# A Helical Minibinder on the Sheet of a YceI-like Protein

A phenylalanine sits in a loop beside a stretch of β-sheet, offering an aromatic ring at a site otherwise rich in small, polar and charged residues. The site belongs to a bacterial lipid/polyisoprenoid-binding YceI-like domain-containing protein, the target of a 63-residue, three-helix minibinder. All structures here are computer models, and all binding outcomes are predictions drawn from them, not measurements.

Target sequence: MKKLASTIVGVAALAGVSQAEVWNVDPAHTSIGFTVRHLVVTKVRGQFTDFAGEINWDGKDLTKGSVNFTVQAKSINTDIPKRDDHLRSADFLAVDSFPTLTFKSTKIVPGSGDNFKMTGDLTIRGVTKEVTFDCTNNGTVSAFGGTRAGFSATATINRQDFGVSWSKALDNGGLVAGNDVNLDIEVEAVKAQ

Starting binder: LEQEIRFLRYRLRRYRRKNGKRSEAVRKLEEALRKVEKIHDSGDFNEAAREFVQKLAQIVMEI

Modelled complex:
Amino acid sequence: MKKLASTIVGVAALAGVSQAEVWNVDPAHTSIGFTVRHLVVTKVRGQFTDFAGEINWDGKDLTKGSVNFTVQAKSINTDIPKRDDHLRSADFLAVDSFPTLTFKSTKIVPGSGDNFKMTGDLTIRGVTKEVTFDCTNNGTVSAFGGTRAGFSATATINRQDFGVSWSKALDNGGLVAGNDVNLDIEVEAVKAQ
Amino acid sequence: LEQEIRFLRYRLRRYRRKNGKRSEAVRKLEEALRKVEKIHDSGDFNEAAREFVQKLAQIVMEI
């Protein structure tokens, strides 16, 4: 009876478990981008250039998987060195105190077609908030002895929610830097071997 | 096969966005992907379509 019961339990457990695999984000084909309003009438585009990430999934259905990203805050780049220094300072990202931005997925649900929504814990400047990304599964290819998948993700966050609170008003009542940050992320990930 | 075509289109779209719409080579690759998708959808030459997609992937993945 114990042998039979153990065998039955083992089979039921395996039948209910999908095989998830680690897929590593390829930084050469991945961009972590953002835009912010500047002086009311313009947009500043930036990116983070040093990051790592893992996608844990079966290569087919990400809704049963997970996503983890770590971004080096000091790698922020808007192509203006003085601005990038200010963004690294205690006024903004405070990179000496908070060297990383992180994301850990908590819920992934299907949408229409190849679209899905990914909710998770985004940490910026030591403050964690739940954020939902609008995502697209851009397909999978096997080439050069590896398997690779593509994803797109967008979200809008308010930097004040993360304590990135530096604000300076213009004479016209607008802000030097807007509070809404539009995130625009493009990912390629490679199945670990 | 559809997954591979989608991925290659995704890579080419990102390349276009980064480098503008000037590249005729990228336009030709996108057209080739549309043509092979039609061949695959017909159900006839599936093996040839898969082999052609693998060749396109070799080109696109170097971009």
């Amino acid at each position: 009876m114990k042998k039979l019961a153990s065998t039955i339990v083992g089979v039921a457990a395996l039948a209910g478990v999908s095989q998830a695999e680690v897929w590593n984000v390829d930084p050469a084909h991945t961009s972590i981008g953002f835009t912010v309003r500047h002086l009311v009438v313009t947009k500043v585009r930036g990116q983070f250039t040093d990051f790592a990430g893992e996608i844990n999934w079966d290569g087919k259905d990400l809704t049963k998987g997970s996503v983890n990203f770590t971004v080096q805050a000091k790698s922020i780049n808007t192509d203006i060195p003085k601005r990038d220094d200010h963004l690294r300072s205690a006024d903004f990202l405070a990179v000496d105190s908070f060297p990383t931005l992180t994301f850990k997925s908590t819920k992934i649900v299907p949408g229409s077609g190849d679209n899905f929504k990914m909710t998770g814990d985004l940490t910026i400047r030591g403050v964690t908030k739940e954020v939902t990304f609008d995502c697209t599964n851009n397909g999978t290819v096997s080439a050069f002895g590896g398997t690779r998948a593509g994803f797109s993700a967008t979200a809008t966050i308010n930097r004040q929610d993360f304590g990135v609170s530096w604000s300076k008003a213009l004479d016209n009542g607008g802000l030097v830097a807007g509070n809404d940050v539009n995130l625009d992320i493009e990912v390629e990930a490679v199945k670990a071997q | 096969l559809e997954q591979e075509i989608r991925f290659l289109r995704y890579r080419l779209r990102r390349y276009r966005r980064k480098n503008g719409k000037r590249s005729e080579a990228v336009r030709k690759l996108e057209e080739a992907l549309r043509k092979v998708e039609k061949i695959h959808d017909s159900g006839d030459f599936n093996e040839a379509a898969r082999e052609f997609v693998q060749k396109l992937a070799q080109i696109v993945m170097e971009i």

The binder lays its first helix across the target's strands and brings its third up to Phe144, the loop phenylalanine. Each candidate is made from, and compared with, the best design so far, called the incumbent. Edits always refer to the binder.

## 1. Phe7Leu/Leu8Phe/Tyr10Val/Arg11Phe

The predicted change in binding for Phe7Leu/Leu8Phe/Tyr10Val/Arg11Phe is a large decrease. No reliable pose emerges, so only the old contacts can be read. In the first helix, Phe7 covers the target's Gly139, Val141, Gly150 and their neighbors, Tyr10 hydrogen-bonds to the target's backbone and Glu186, and Arg11 pairs with its Glu188. Leu8 only grazes the target. Giving up two rings and a salt bridge together is a plausible cause, but no edit can be singled out.

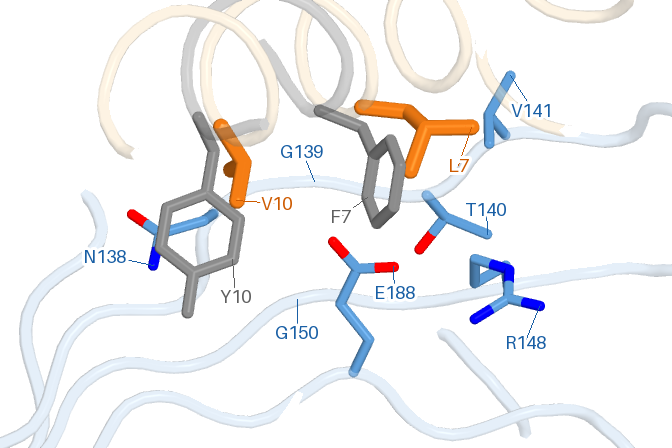
Phe7Leu and Tyr10Val, overlaid on the earlier pose near target Gly139, Val141, Gly150 and Glu188, with old side chains gray, new ones orange and target residues blue. Only one of the repeated predictions is pictured each time, with dashes for its possible hydrogen bonds; only those that persist from model to model count as bonds in the text.

## 2. Met61Leu

The Met61Leu variant's affinity is estimated to be higher than the incumbent's. Met61, in the third helix, lies against the target's Val141, Phe144 and Arg148, while leucine keeps only the two nonpolar partners. Added contact therefore does not explain the gain, though a less flexible hydrophobic side chain may settle there at lower cost. This candidate becomes the incumbent.

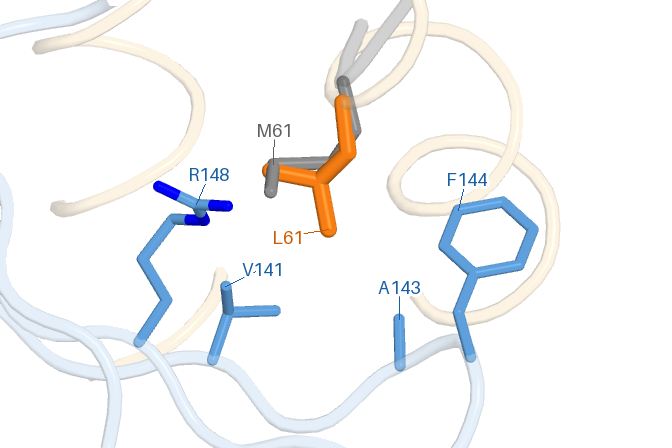
Met61Leu beside target Val141, Ala143, Phe144 and Arg148.

## 3. Arg6Leu/Phe7Tyr/Tyr10Phe/Glu62Gln

Relative to the incumbent, Arg6Leu/Phe7Tyr/Tyr10Phe/Glu62Gln seems to strongly disfavor complex formation, and the model finds no trustworthy pose. Leucine cannot reproduce Arg6's salt bridge with the target's Asp114, and phenylalanine lacks Tyr10's hydrogen-bonding hydroxyl. Meanwhile, position 7 acquires a hydroxyl on a closely packed ring, and Glu62, which rests on the target's Phe144, loses its charge. Any of these could contribute.

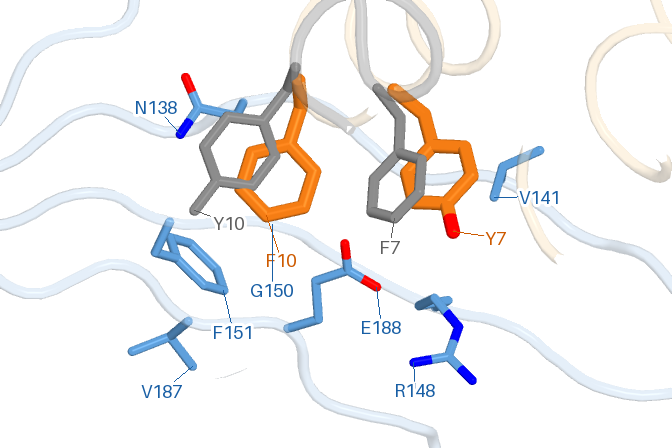
Phe7Tyr and Tyr10Phe, overlaid on the earlier pose near target Asn138, Gly150, Phe151 and Val187.

## 4. Arg17Lys

Applied to this binder, Arg17Lys is predicted to be neutral for binding. Arg17, late in the first helix, forms a salt bridge with the target's Glu186, whereas the shorter lysine holds no lasting contact. The bridge apparently adds little, as is common for ion pairs that compete with water. The incumbent keeps Arg17.

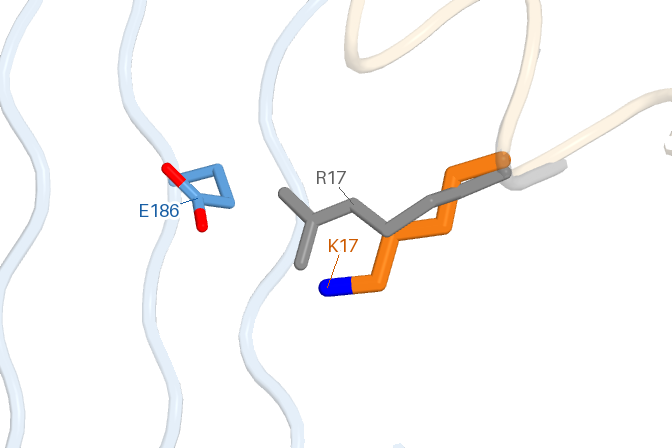
Arg17Lys with target Glu186.

## 5. Phe7Leu

For Phe7Leu alone, the computed change in binding is a steep drop, with no dependable pose. The old ring spans the target's Gly139, Ala149 and Gly150 and reaches Val141, Arg148 and Glu188. Because glycine has no side chain, it leaves the sheet's backbone open to a flat aromatic face. Leucine is hydrophobic too, but probably too small and branched to cover that floor. This edit would suffice to account for the first candidate's result.

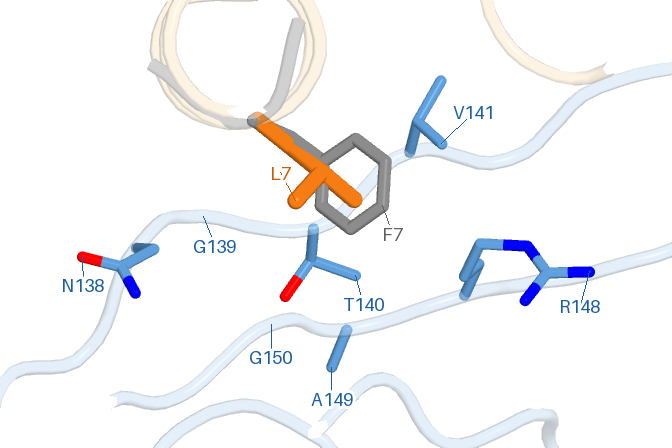
Phe7Leu among target Asn138, Gly139, Thr140, Val141, Arg148, Ala149 and Gly150.

## 6. Arg6Tyr

The affinity of the Arg6Tyr variant is estimated to be far below the incumbent's. Tyrosine still lies against the target's Asp114 and Asn138, but loses the salt bridge to Asp114, the hydrogen bond to the Asn137 backbone and the contact with Gly139. The binder's Tyr10 also loses its bond to the target's Val187 backbone. Bulk alone seems no substitute for arginine's charge and hydrogen-bond donors.

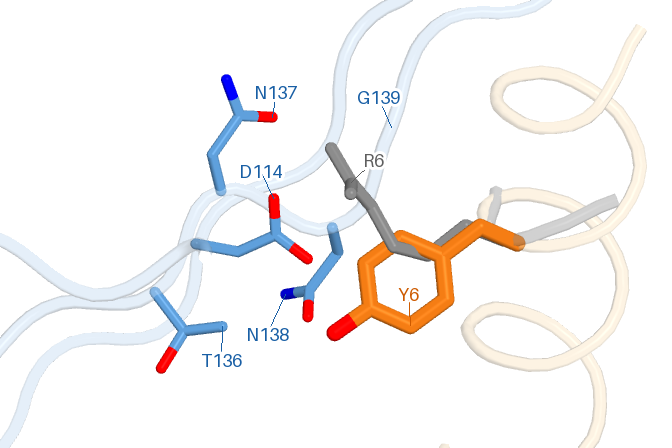
Arg6Tyr beside target Asp114, Thr136, Asn137, Asn138 and Gly139.

## 7. Phe7Tyr/Tyr10Arg/Arg14Val/Ala57Val

In the model, Phe7Tyr/Tyr10Arg/Arg14Val/Ala57Val appears to make complex formation much less favorable, leaving no credible pose. The candidate again adds a hydroxyl at position 7, and it removes the ring at 10. It also drops Arg14, which bonds to the target's His29 backbone and Glu188, and enlarges Ala57, which only skirts the target's Val141. The two aromatic positions are natural suspects, but their effects cannot be separated from the rest.

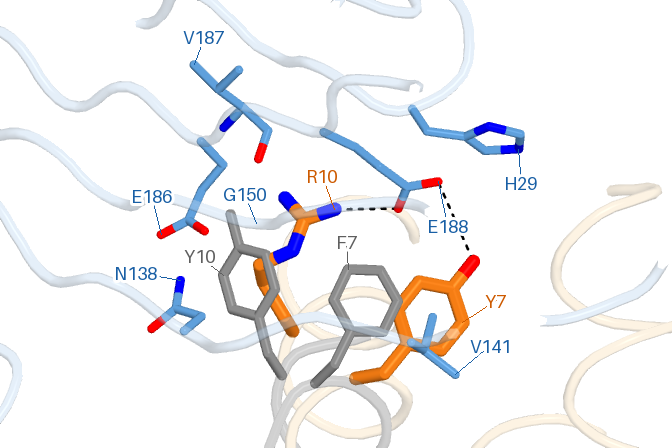
Tyr10Arg and Phe7Tyr near target Asn138, Val141, Gly150, Glu186 and Glu188.

## 8. Gln3Ser/Tyr10Trp/Arg27Ala/Gln58Glu

Gln3Ser/Tyr10Trp/Arg27Ala/Gln58Glu is predicted to be about neutral for binding. Ser3, like Gln3, hydrogen-bonds to the target's Thr140 backbone. Trp10 trades tyrosine's hydrogen bonds for one to the target's Ser152 and spreads onto Phe151 and Glu188. Position 27 stays clear of the target, and Glu58 rests on Phe144 as glutamine did. Elsewhere, the binder's Gln54 gains a bond to the target's Ser142 backbone, while Leu61 slips off Phe144. Gains and losses may cancel, and the incumbent stands.

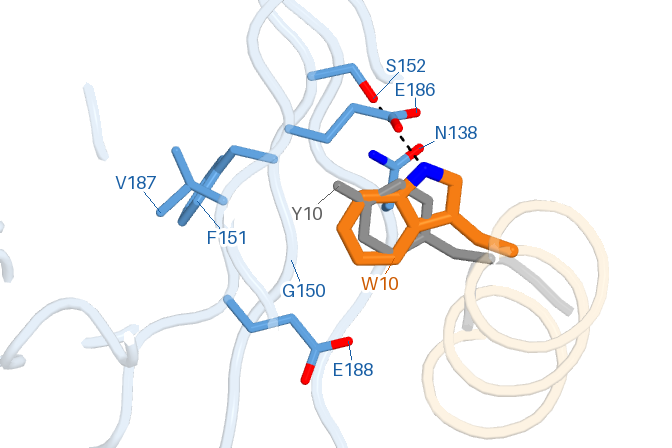
Tyr10Trp among target Asn138, Gly150, Phe151, Ser152, Glu186 and Glu188.

## 9. Gln3Ser/Tyr10Trp/Asn19His/Ala57Val

The predicted change in binding for Gln3Ser/Tyr10Trp/Asn19His/Ala57Val is an increase. Ser3 and Trp10 make the same contacts as in the previous candidate, and position 19 has no steady partner before or after. Val57 now presses on the target's Val141, which alanine hardly reached. That nonpolar fit is an attractive explanation, though unproven, since the two candidates also differ at positions 19, 27 and 58. All four edits pass into the new incumbent.

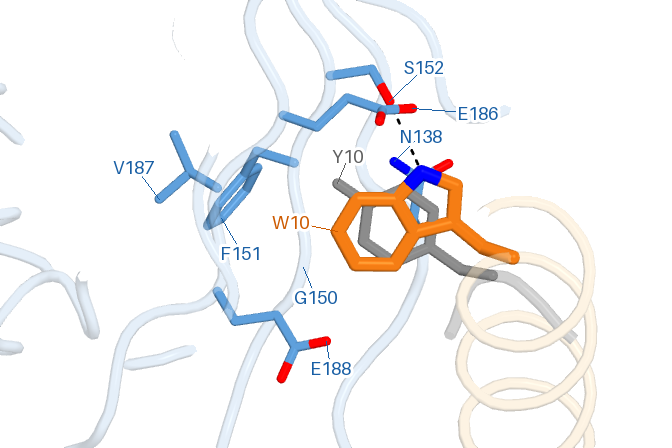
Tyr10Trp with target Gly150, Phe151, Ser152, Glu186, Val187 and Glu188.

## 10. Ile63Leu

The Ile63Leu variant's estimated affinity is close to the incumbent's. At the binder's C-terminus, isoleucine has no persistent target contact and leucine merely brushes the target's His29. Exchanging isomers so far out on the rim probably buries little new surface. The edit is not kept.

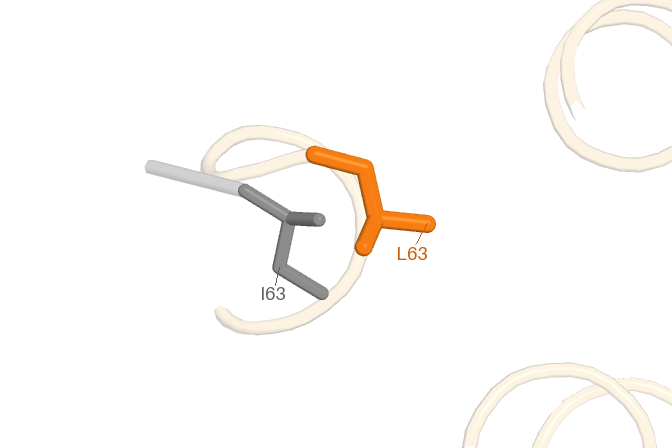
Ile63Leu, with no target residue close enough to be drawn.

## 11. Arg14Met/Asp41Glu/Gln58Glu/Ile59Leu

Relative to the incumbent, Arg14Met/Asp41Glu/Gln58Glu/Ile59Leu seems to favor complex formation in the model. Met14 stays against the target's Glu186 but gives up arginine's bond to the His29 backbone and its salt bridge to Glu188. Glu58 remains on the target's Phe144, and positions 41 and 59 make no steady contact.

Elsewhere, the binder's Arg6, Trp10 and Leu61 pick up contacts with the target's Gly139, Val187 and Arg148, respectively. Closer seating may outweigh the lost polar bonds, especially as Arg11 still pairs with Glu188, but no single edit can take the credit. This candidate becomes the incumbent.

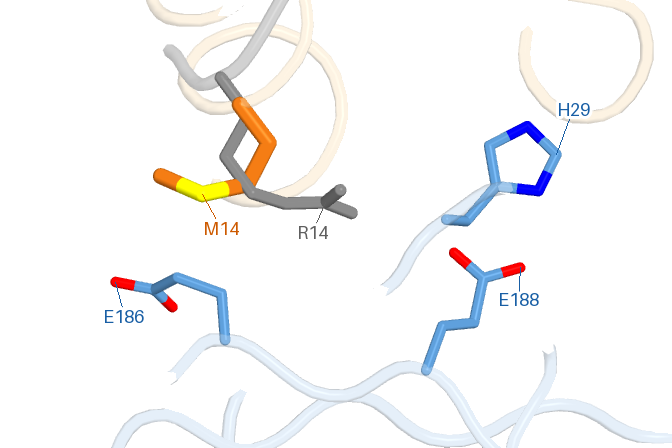
Arg14Met beside target His29, Glu186 and Glu188.

## 12. Arg6Asn/Phe7Tyr/Arg13Phe/Ile63Ser

Applied to this binder, Arg6Asn/Phe7Tyr/Arg13Phe/Ile63Ser is predicted to be severely detrimental to binding, and no convincing pose is found. Arg13 and Ile63 have little or no target contact to lose, which points toward positions 6 and 7. Asparagine has neither the length nor the charge to replace arginine at the target's Asp114. Tyr7 has now appeared in three candidates without a reliable pose, though never as the sole edit.

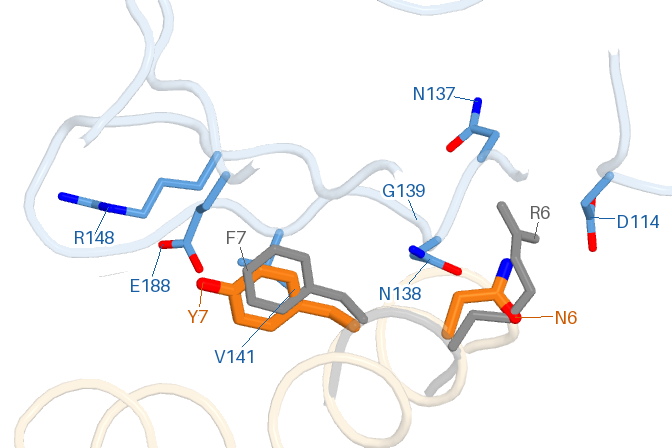
Phe7Tyr and Arg6Asn, overlaid on the earlier pose near target Asp114, Asn137, Gly139 and Val141.

## 13. Trp10Phe/Lys18Arg/Ile39Ala/Leu61Asp

The computed change in binding for Trp10Phe/Lys18Arg/Ile39Ala/Leu61Asp is a decrease. Phe10 still covers the target's Gly150 but cannot make tryptophan's hydrogen bonds to Ser152 and Glu186. Asp61 finds a bond to the target's His29 and stays on Phe144, yet leaves Val141 and Arg148. Position 18 only grazes the target, and 39 makes no steady contact. The lost ring donor and the charge beside a nonpolar patch are both plausible costs.

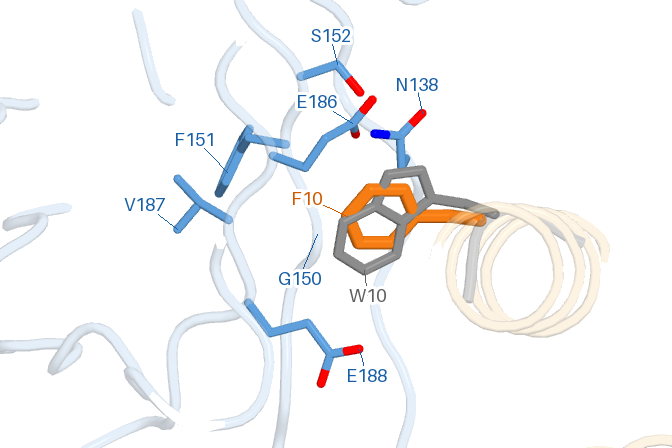
Trp10Phe among target Asn138, Gly150, Phe151, Ser152 and Glu186.

## 14. Glu4His/Arg11Leu/Glu58Leu/Leu61Ile

The affinity of the Glu4His/Arg11Leu/Glu58Leu/Leu61Ile variant is estimated to be much lower than the incumbent's. His4 keeps glutamate's contact with the target's Val141, but Leu11 forfeits both the salt bridge to Glu188 and the hydrogen bond to His29. In the third helix, Leu58 moves from the target's Phe144 to Ala143, and Ile61 retains only Arg148. Although the binder's Gln54 now reaches Phe144, it loses its bond to Ser142. The loss may be shared between both helices.

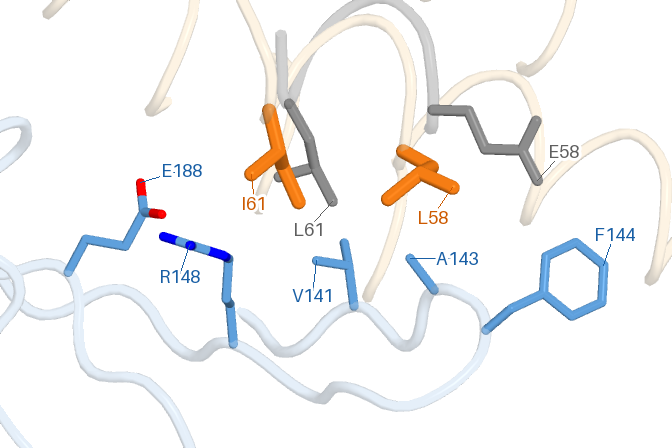
Leu61Ile and Glu58Leu beside target Val141, Ala143, Phe144 and Arg148.

## 15. Asn46Asp

Relative to the incumbent, Asn46Asp seems to leave modeled complex formation essentially unaffected. The residue lies in a binder loop, and neither side chain engages the target, so the new charge presumably has little to act on. The incumbent is unchanged.

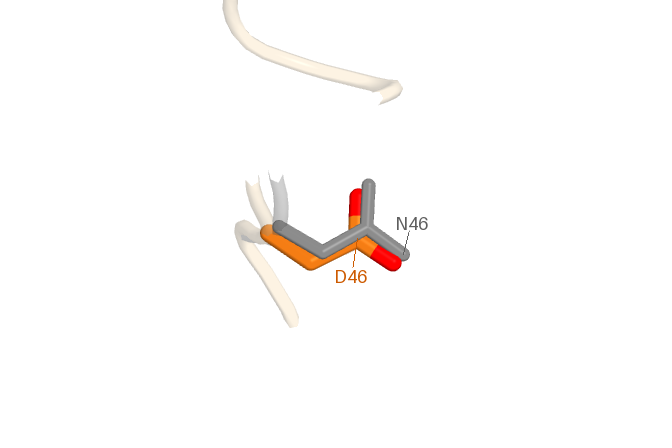
Asn46Asp, with no target residue near enough to be shown.

## 16. Glu2Ala/Trp10Phe/Arg11Lys/Lys38Arg

Glu2Ala/Trp10Phe/Arg11Lys/Lys38Arg is predicted to be detrimental to binding. Phe10 again lacks the hydrogen bonds to the target's Ser152 and Glu186, and here also leaves Val187 and Glu188. Lys11 preserves the salt bridge to Glu188 but loses arginine's packing and its bond to His29. Positions 2 and 38 have no steady partners. New bonds from the binder's Arg13 to Ser152 and Glu186 apparently do not compensate, and the edits are dropped.

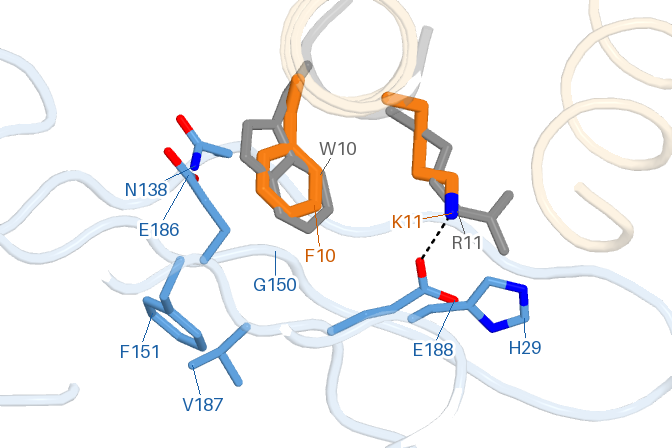
Trp10Phe and Arg11Lys near target His29, Gly150, Glu186, Val187 and Glu188.

## The resulting design

The best design overall is candidate 11, which is predicted to bind far better than the starting binder and has a confidently modeled interface. It carries Gln3Ser/Tyr10Trp/Arg14Met/Asn19His/Asp41Glu/Ala57Val/Gln58Glu/Ile59Leu/Met61Leu.

Final binder: LESEIRFLRWRLRMYRRKHGKRSEAVRKLEEALRKVEKIHESGDFNEAAREFVQKLVELVLEI

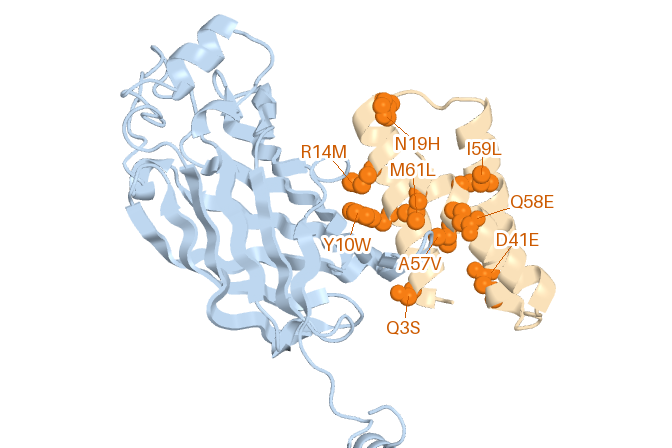
The whole final complex, with the target pale blue, the binder pale orange and side chains that differ from the start as orange spheres.

## What this target wants from a binder

The predictions favor an interface carried by binder positions 6, 7, 10 and 11. The clearest preferences, each tested by a lone edit, are for phenylalanine at 7, over the target's Gly139 and Gly150, and arginine at 6, reaching Asp114 and the Asn137 backbone. Combined edits suggest that position 10 needs an aromatic ring able to donate a hydrogen bond, either tryptophan or tyrosine, and that 11 is best left as arginine, facing the target's Glu188 and His29.

On the third helix, the models favor leucine at 61 and, less certainly, valine at 57, against the target's Val141 and Phe144 patch. The salt bridges from binder positions 14 and 17 appear dispensable, and the conservative edits at 46 and 63 change little. The predictions argue against leucine at 7 and against trading away the charge at 6. With less certainty, they also discourage tyrosine at 7, phenylalanine at 10, a hydrophobic residue at 11, and aspartate or isoleucine at 61.